# Fitting a minibinder to a MarR family regulator

An arginine sits midway along the first helix of our target, with a tyrosine and a histidine on one side and more arginines on the other. The protein is a DNA-binding MarR family transcriptional regulator from Barrientosiimonas, and the sequence may cover only one domain.

Target sequence: MGSTLAYDLHTLVRRLDREADRLLVPLGLSYRRYLTLLLVGELDGGTQRQVAETVDTSEAAMSRMLGALAGEGLVTIAPDAGNGHRKLVRLTADGRDLVDRASATLGDQLDDLVRSLGLDPDRLAAEVRTVREGLGA

Starting binder, 71 residues: SFLSEEEKRRFAEENGEEFREIRDQLSRALEVTRREGGGTPRGRREARRLENIREDLTEFELDFLEWLYSQ

Backbone model:
């Protein structure tokens, strides 16, 4: 395949997300739902806006997803004290359990793949990070 | 943008094939869940969960295509 670095990077990331989707469907998750739950747990009381901004999705799409997750008992959504227009999001115990199982299922699959191809995942990560930081300067 | 028009078409085609495989996997899981548990509240909750995931994936697929062709 004659391809550019940009093409290879974009398609690699998309394929990794799809592989995660395949692995997570049996757990009743998509990769985006997994990332959302993981971030909700990390923020622990973050706002819906913060979650939407961090995973680069619209507030409307995030509000629908978080509402569905709350209906499944995986998160709680509550008004911010003194500001009922802001919604705070936290994992439930079931949400934390599901995130832990999903994380165990996904494992270190990218690093394992890279090693199986005779490449060094730490060196590759360092080079990607250098390019990413160069875009930010 | 970093992608040529030819690269965009290849990317869309490959991504679409993978999206359809995941959608089909979800549809099969939904079929099993409805057949085996559709008469119970637990089974209905699980089916709704899988439906919501399929809807989310479809929405994000559309967002991906909009992003790709805006490059």
């Amino acid at each position: 395949m004659g391809s550019t670095l940009a093409y290879d990077l974009h398609t690699l990331v998309r394929r990794l997300d799809r592989e995660a989707d395949r692995l997570l469907v049996p757990l009743g998750l998509s990769y985006r739902r997994y990332l959302t739950l993981l971030l909700v747990g990390e923020l622990d009381g973050g706002t819906q806006r913060q979650v939407a901004e961090t995973v680069d999705t619209s507030e409307a799409a995030m509000s629908r997803m978080l509402g569905a997750l709350a209906g499944e008992g995986l998160v709680t959504i509550a008004p911010d004290a003194g500001n009922g227009h802001r919604k705070l999001v936290r994992l439930t115990a079931d949400g934390r359990d599901l995130v832990d199982r999903a994380s165990a299922t996904l494992g270190d699959q990218l690093d394992d793949l890279v090693r199986s191809l005779g490449l060094d995942p730490d060196r590759l990560a360092a080079e990607v990070r250098t390019v990413r930081e160069g875009l930010g300067a | 943008s970093f992608l040529s028009e030819e690269e965009k078409r290849r990317f869309a085609e490959e991504n679409g094939e993978e999206f359809r495989e995941i959608r089909d996997q979800l549809s099969r899981a939904l079929e099993v869940t409805r057949r085996e548990g559709g008469g119970t509240p637990r089974g209905r909750r699980e089916a709704r969960r899988l439906e919501n995931i399929r809807e989310d994936l479809t929405e994000f697929e559309l967002d991906f295509l909009e992003w790709l062709y805006s490059q």

The structures and binding outcomes here are all predictions, with no measured affinities behind them.

The binder's first helix runs along the target from Tyr7 to Val25, passing that central arginine, Arg14. Its second helix also reaches the target's Gly28 to Arg33. Mutations are always in the binder, and each variant is built on and compared with the reference, the best design so far.

## Arg10→Ile and Phe60→Trp

Predicted binding deteriorates sharply versus the reference, here the starting design. In the reference, Arg10 lies against target Tyr7 and Phe60 against target Arg32. Isoleucine is shorter and branched, and tryptophan needs more room, but the variant cannot be placed reliably, so neither explanation can be checked.

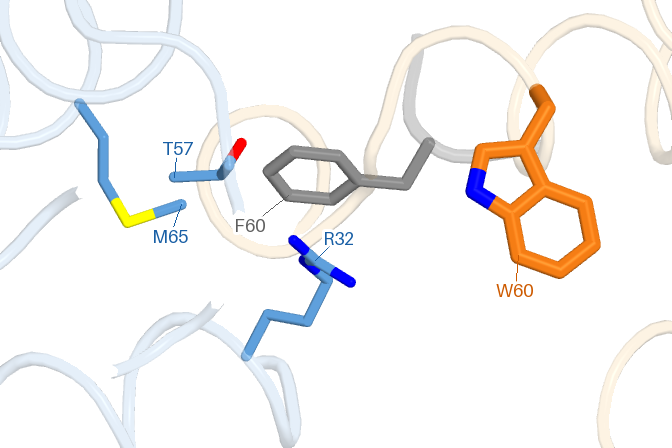
Phe60→Trp, overlaid on the earlier pose, near target Arg32, Thr57 and Met65, with the old side chain gray, the new one orange and target residues blue. Here and below, any dashes link polar atoms that lie close in one sampled model; a bond that most other predictions lack is treated as absent in the text.

## Leu3→Phe and Asn15→Asp

In this variant, the modelled interaction is strengthened. The binder's Asn15 donates or accepts hydrogen bonds with target Arg14 and Arg18; aspartate, similar in size but negative, forms salt bridges with both. In the binder's opening loop, Phe3 keeps leucine's contacts with target Tyr7 and His10 but leaves Ala6. Charge pairing is a plausible source of the gain, although the ring may contribute. Both mutations enter the reference.

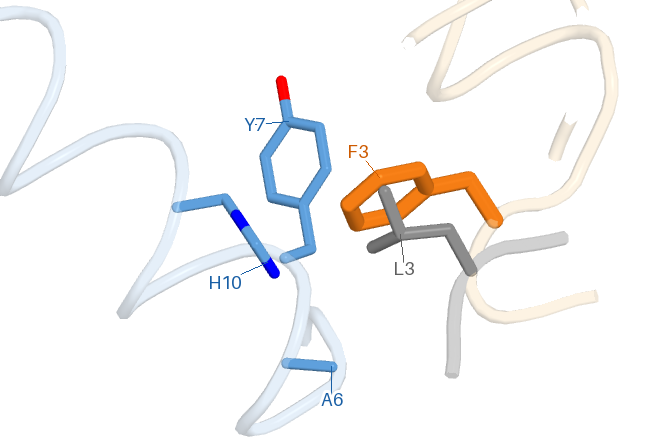
Leu3→Phe beside target Ala6, Tyr7 and His10.

## Gln25→Arg and Ile53→Val

This variant looks like a better binder than the reference in the prediction. Binder position 25 trades a hydrogen bond to the backbone of target Arg22 for contact with Pro26, while staying against Val25. The smaller Val53 still rests on target Leu29, Ser30 and Arg33, though no longer on Gly28. Next door, binder Asn52 gains a hydrogen bond to target Glu72, perhaps because the helix settles differently. Both mutations are carried forward.

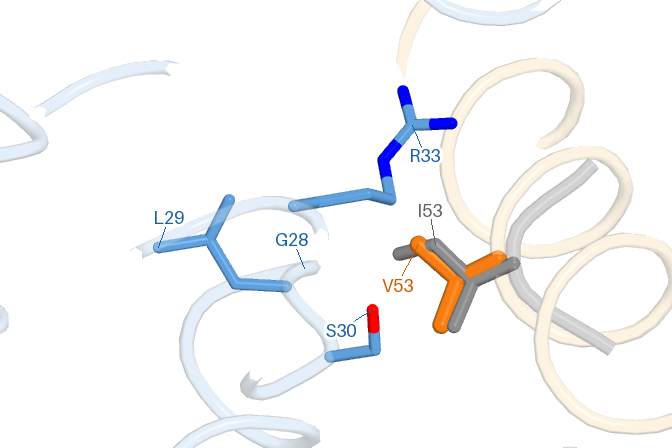
Ile53→Val against target Gly28, Leu29, Ser30 and Arg33.

## Glu7→Ser, Phe11→Gln, Glu21→Arg and Leu26→Val

Computed binding falls far below that of the reference. The binder's Phe11 spreads across target Tyr7, His10, Thr11 and Arg14, whereas glutamine offers only a hydrogen bond to Tyr7. Ser7 loses hold of that tyrosine, and reversing the charge at binder position 21 removes a salt bridge to target Arg22. Val26 keeps its contact with target Val25. The missing ring is a likely cost, though not an isolated one.

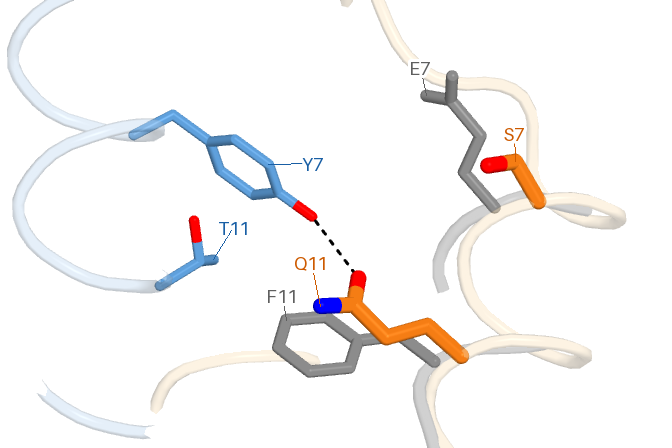
Phe11→Gln and Glu7→Ser near target Tyr7 and Thr11, with the old binder overlaid on the new pose.

## Leu26→Arg, Arg49→Lys, Val53→Leu and Leu57→Phe

Here the predicted interaction is greatly weakened, and no dependable pose emerges. In the reference, Leu26 touches target Val25, Arg49 lies on target Gly28 and Glu72, and Val53 and Leu57 meet the target around Ser30. Larger side chains may crowd this patch, and arginine brings a charge to a nonpolar contact.

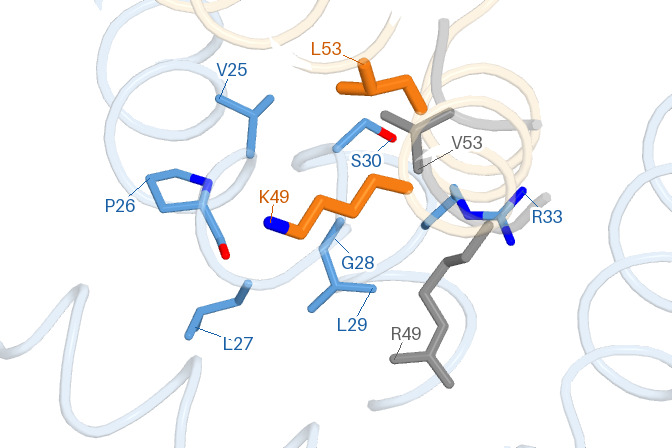
Arg49→Lys and Val53→Leu, overlaid on the earlier pose, near target Val25 to Ser30 and Arg33.

## Leu26→Ile and Phe60→Asp

This variant is expected to be a much worse binder than the reference. It gives up the leucine facing target Val25 and the ring lying on target Arg32 and Met65. Isoleucine branches nearer the backbone than leucine and may fit the helix less well. With the binder's position uncertain, we cannot apportion the loss.

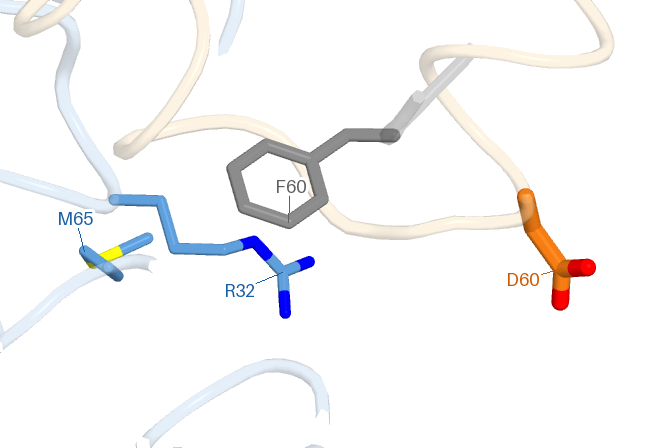
Phe60→Asp, overlaid on the earlier pose, near target Arg32 and Met65.

## Phe11→Ser, Glu18→Trp, Leu26→Tyr and Phe64→Gln

Modelled binding deteriorates steeply, leaving no trustworthy arrangement of the complex. Both binder phenylalanines that touch target Arg14 become polar, the acid paired with target Arg15 disappears, and a bulky ring replaces the leucine at target Val25. Any of these changes could be costly.

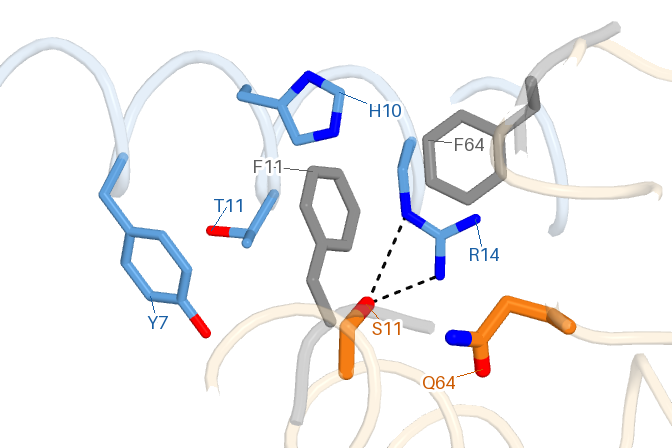
Phe11→Ser and Phe64→Gln near target Tyr7, His10, Thr11 and Arg14.

## Arg10→Phe and Phe60→Ile

The computed interaction is much weaker in this variant. The reference's Arg10 hydrogen-bonds to target Tyr7, which phenylalanine only grazes. Ile60 retains target Arg32 but misses Met65. Unchanged residues suffer too: binder Phe11 loses target Thr11 and Arg14, suggesting that the first helix sits less snugly.

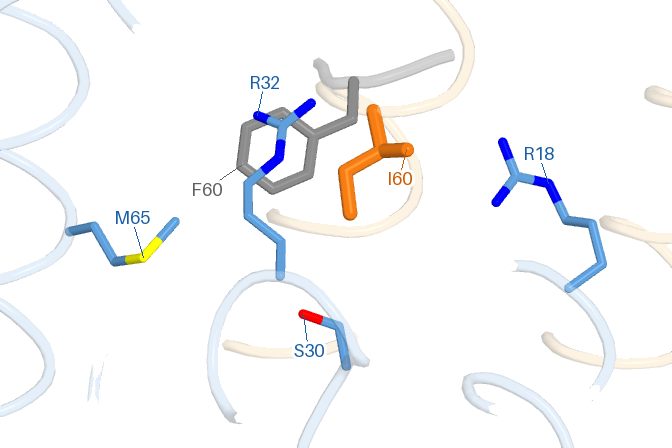
Phe60→Ile among target Arg18, Ser30, Arg32 and Met65.

## Glu7→Arg and Glu18→Arg

The prediction makes this a far poorer binder than the reference. The binder's Glu7 rests on target Tyr7, while its Glu18 forms a salt bridge with target Arg15 and lies against target Arg18. Neither replacement finds a steady partner, and the pose shifts. Repulsion from the arginine-rich target helix is a reasonable inference.

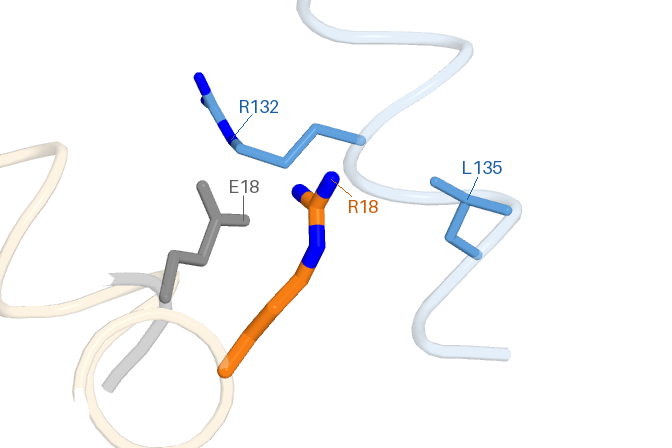
Glu18→Arg with target Arg132 and Leu135, the old binder overlaid on the new pose.

## Glu7→Phe, Arg25→Met, Glu59→Leu and Phe64→Leu

Predicted binding drops far below the reference. Phe7 still meets target Tyr7, but binder Phe3 and Phe11 both lose it, as though the new ring displaces them. Leu59 cannot keep the salt bridge to target Arg64. Met25 exchanges target Pro26 for Arg22, and Leu64 stays on target Arg14.

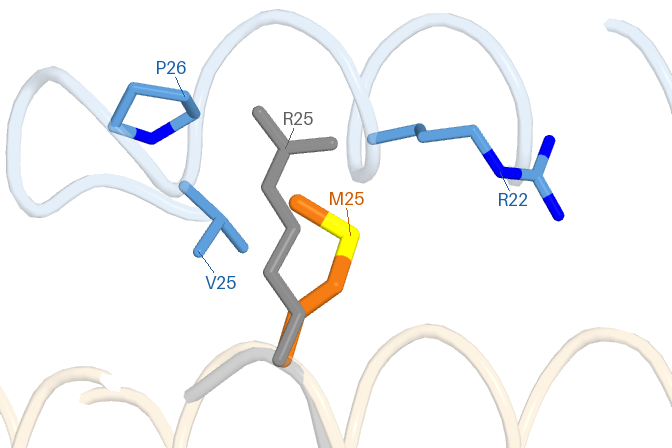
Arg25→Met beside target Arg22, Val25 and Pro26.

## Phe2→Leu, Ile22→Thr, Phe60→Asp and Glu61→Asp

In this variant, the predicted interaction is strengthened. Asp60 gives up target Met65, stays against Arg32 and forms salt bridges with Arg14 and Arg18, despite the like charge of target Asp21 nearby. The shorter Asp61 keeps its bridge to target Arg18 but releases Arg14. Leu2 adds target His10 to its contact with Ala6, while Thr22 retains only target Asp21 and Arg22. Binder Glu21 loses its bridge to target Arg22.

Another acid at the arginine cluster may outweigh these losses. Yet Phe60→Asp also appears in a much poorer variant, alongside Leu26→Ile, so its value may depend on its neighbors. All four mutations join the reference.

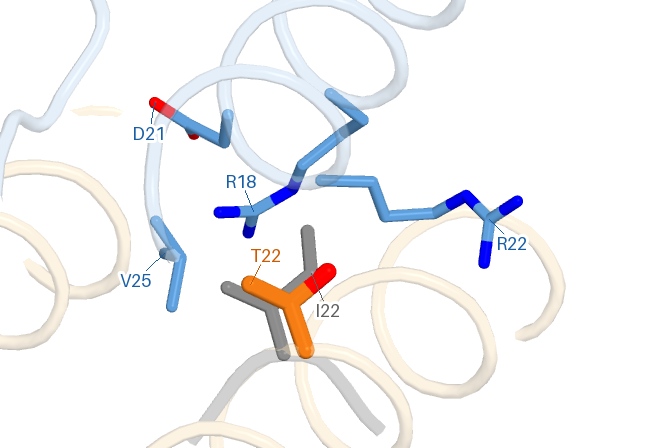
Ile22→Thr near target Arg18, Asp21, Arg22 and Val25.

## Phe11→Met and Phe64→Ile

This variant looks like a much worse binder than the reference in the model. Both replacements are hydrophobic, and Ile64 still touches target Arg14. Met11 keeps target Tyr7, His10 and Thr11 but loses Arg14, and binder Asp15 no longer lies against that arginine. Flat rings may suit its planar guanidinium group better than aliphatic side chains do.

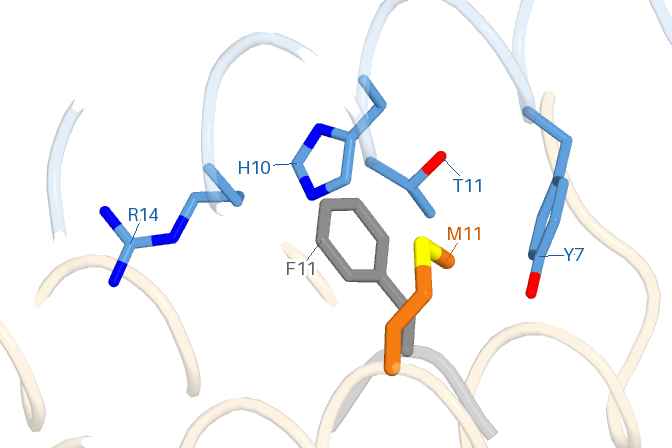
Phe11→Met against target Tyr7, His10, Thr11 and Arg14.

## Phe11→Val and Asp15→Ile

Expected binding deteriorates greatly versus the reference. Of the patch that Phe11 covers, valine reaches only target Tyr7. Ile15 scarcely brushes target Arg14 and has no charge to pair with it or with Arg18. Binder Asp61 picks up a salt bridge to target Arg14, apparently too little to compensate.

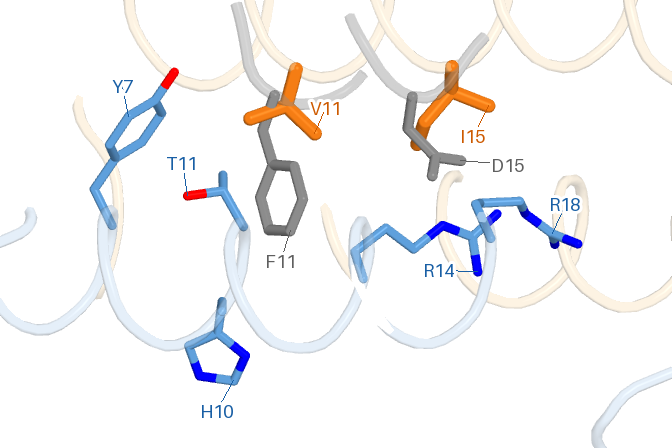
Phe11→Val and Asp15→Ile near target Tyr7, His10, Thr11, Arg14 and Arg18.

## Phe3→Ala and Trp67→Arg

The modelled interaction is severely weakened here. Both original rings lie against target His10. Ala3 touches only target Tyr7, Arg67 finds no lasting partner, and binder Leu2 loses the histidine as well. Uncovering His10 probably loosens this end of the interface, despite a new salt bridge from binder Glu14 to target Arg15.

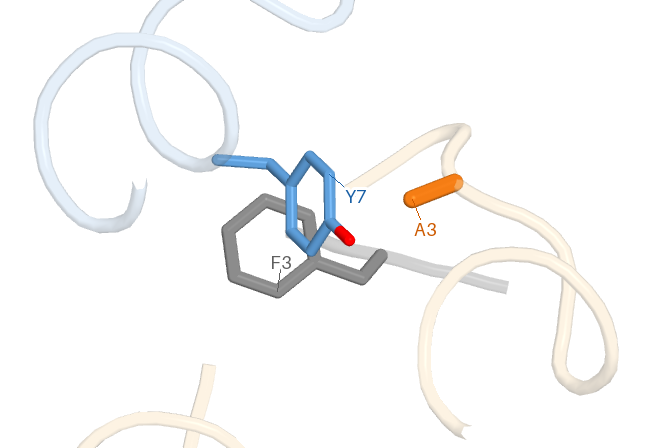
Phe3→Ala beside target Tyr7, with the old binder overlaid on the new pose.

## Asp15→Arg and Val53→Arg

This variant is predicted to be a far worse binder than the reference, and its placement is unresolved. The reference's Asp15 pairs with target Arg14 and Arg18, while Val53 nestles against target Gly28, Leu29, Ser30 and Arg33. Each mutation introduces a long, positive side chain near a target arginine, so repulsion and crowding are both plausible.

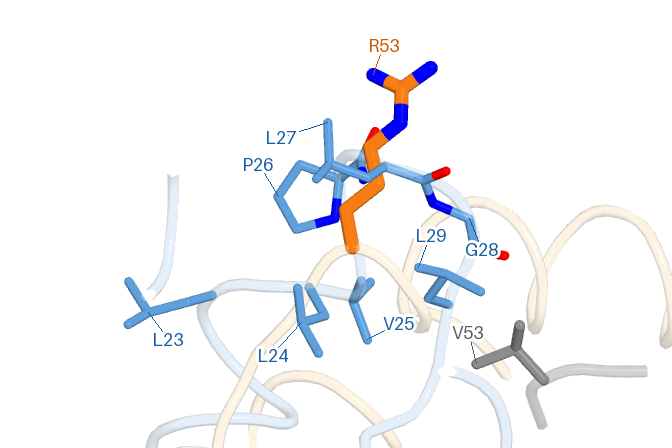
Val53→Arg, overlaid on the earlier pose, near target Leu23 to Leu29.

## Arg49→Ser and Phe64→Glu

Computed binding declines steeply, with no convincing pose. Serine is too short to reproduce Arg49's contact with target Gly28 and cannot form its salt bridge to Glu72. Glutamate might seem a natural partner for target Arg14, but it replaces a ring, and binder Asp15 and Asp60 already serve that arginine. The two effects cannot be separated.

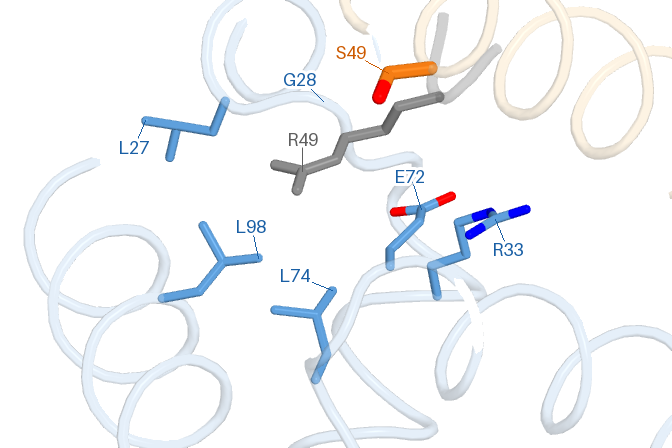
Arg49→Ser near target Leu27, Gly28, Arg33, Glu72, Leu74 and Leu98.

## Glu6→Lys and Glu59→Leu

In this variant, the predicted interaction is essentially preserved. Binder position 6 only skims target Met1 with either charge. Glu59, by now only grazing target Arg32 and Arg64, becomes a leucine without a steady contact. Such marginal positions seem to tolerate change, but with no clear gain the reference stays.

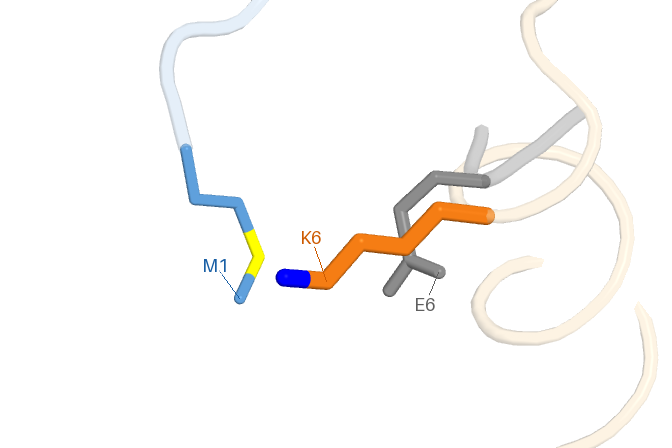
Glu6→Lys near target Met1.

## Glu6→Phe, Asp15→Ala, Arg49→Phe and Leu50→Val

The model suggests a much poorer binder than the reference and cannot position it with confidence. Binder Glu6 and Leu50 hardly touch the target in the reference. The likelier costs are losing Asp15's salt bridges to target Arg14 and Arg18, and Arg49's to target Glu72.

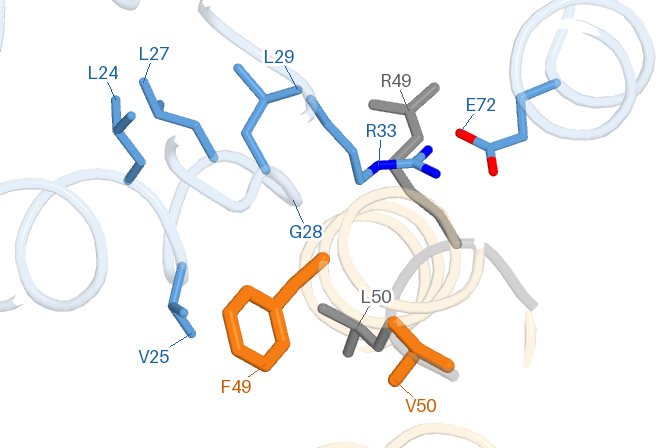
Arg49→Phe and Leu50→Val, overlaid on the earlier pose, near target Val25, Gly28, Arg33 and Glu72.

## The resulting design

The best design carries Phe2→Leu, Leu3→Phe, Asn15→Asp, Ile22→Thr, Gln25→Arg, Ile53→Val, Phe60→Asp and Glu61→Asp. It is predicted to bind far better than the starting design, and its interface is modelled with confidence.

Final sequence: SLFSEEEKRRFAEEDGEEFRETRDRLSRALEVTRREGGGTPRGRREARRLENVREDLTEDDLDFLEWLYSQ

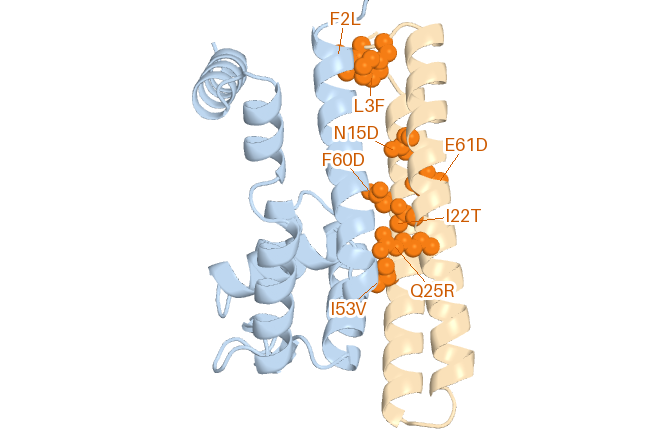
The whole final complex, with the target pale blue, the binder pale orange and side chains that differ from the start as orange spheres.

## What this target wants from a binder

Because mutations always come in groups, these lessons are inferences from recurring patterns.

The predictions favor acids facing the target's arginines. Binder Asp15 and Asp60 pair with target Arg14 and Arg18, Asp61 with Arg18, Glu18 with Arg15, and Asp63 with Arg32. They also favor aromatic cover beside those charges: binder Phe11 across target Tyr7, His10, Thr11 and Arg14, Phe64 on Arg14, and Phe3 and Trp67 on His10. Every variant that replaces Phe11 or Phe64 is predicted to bind far worse.

Toward the other end of the site, the models prefer binder Leu26 against target Val25, a compact Val53 on the target's Gly28 to Ser30 loop, and Arg49 reaching target Glu72. Binder Glu7 and Arg10 appear worth keeping around target Tyr7, while positions 6 and 59 allow some freedom.

The predictions argue against positive charge at binder positions 15 and 18, added bulk at 53, and removing the rings that cover target His10 and Arg14.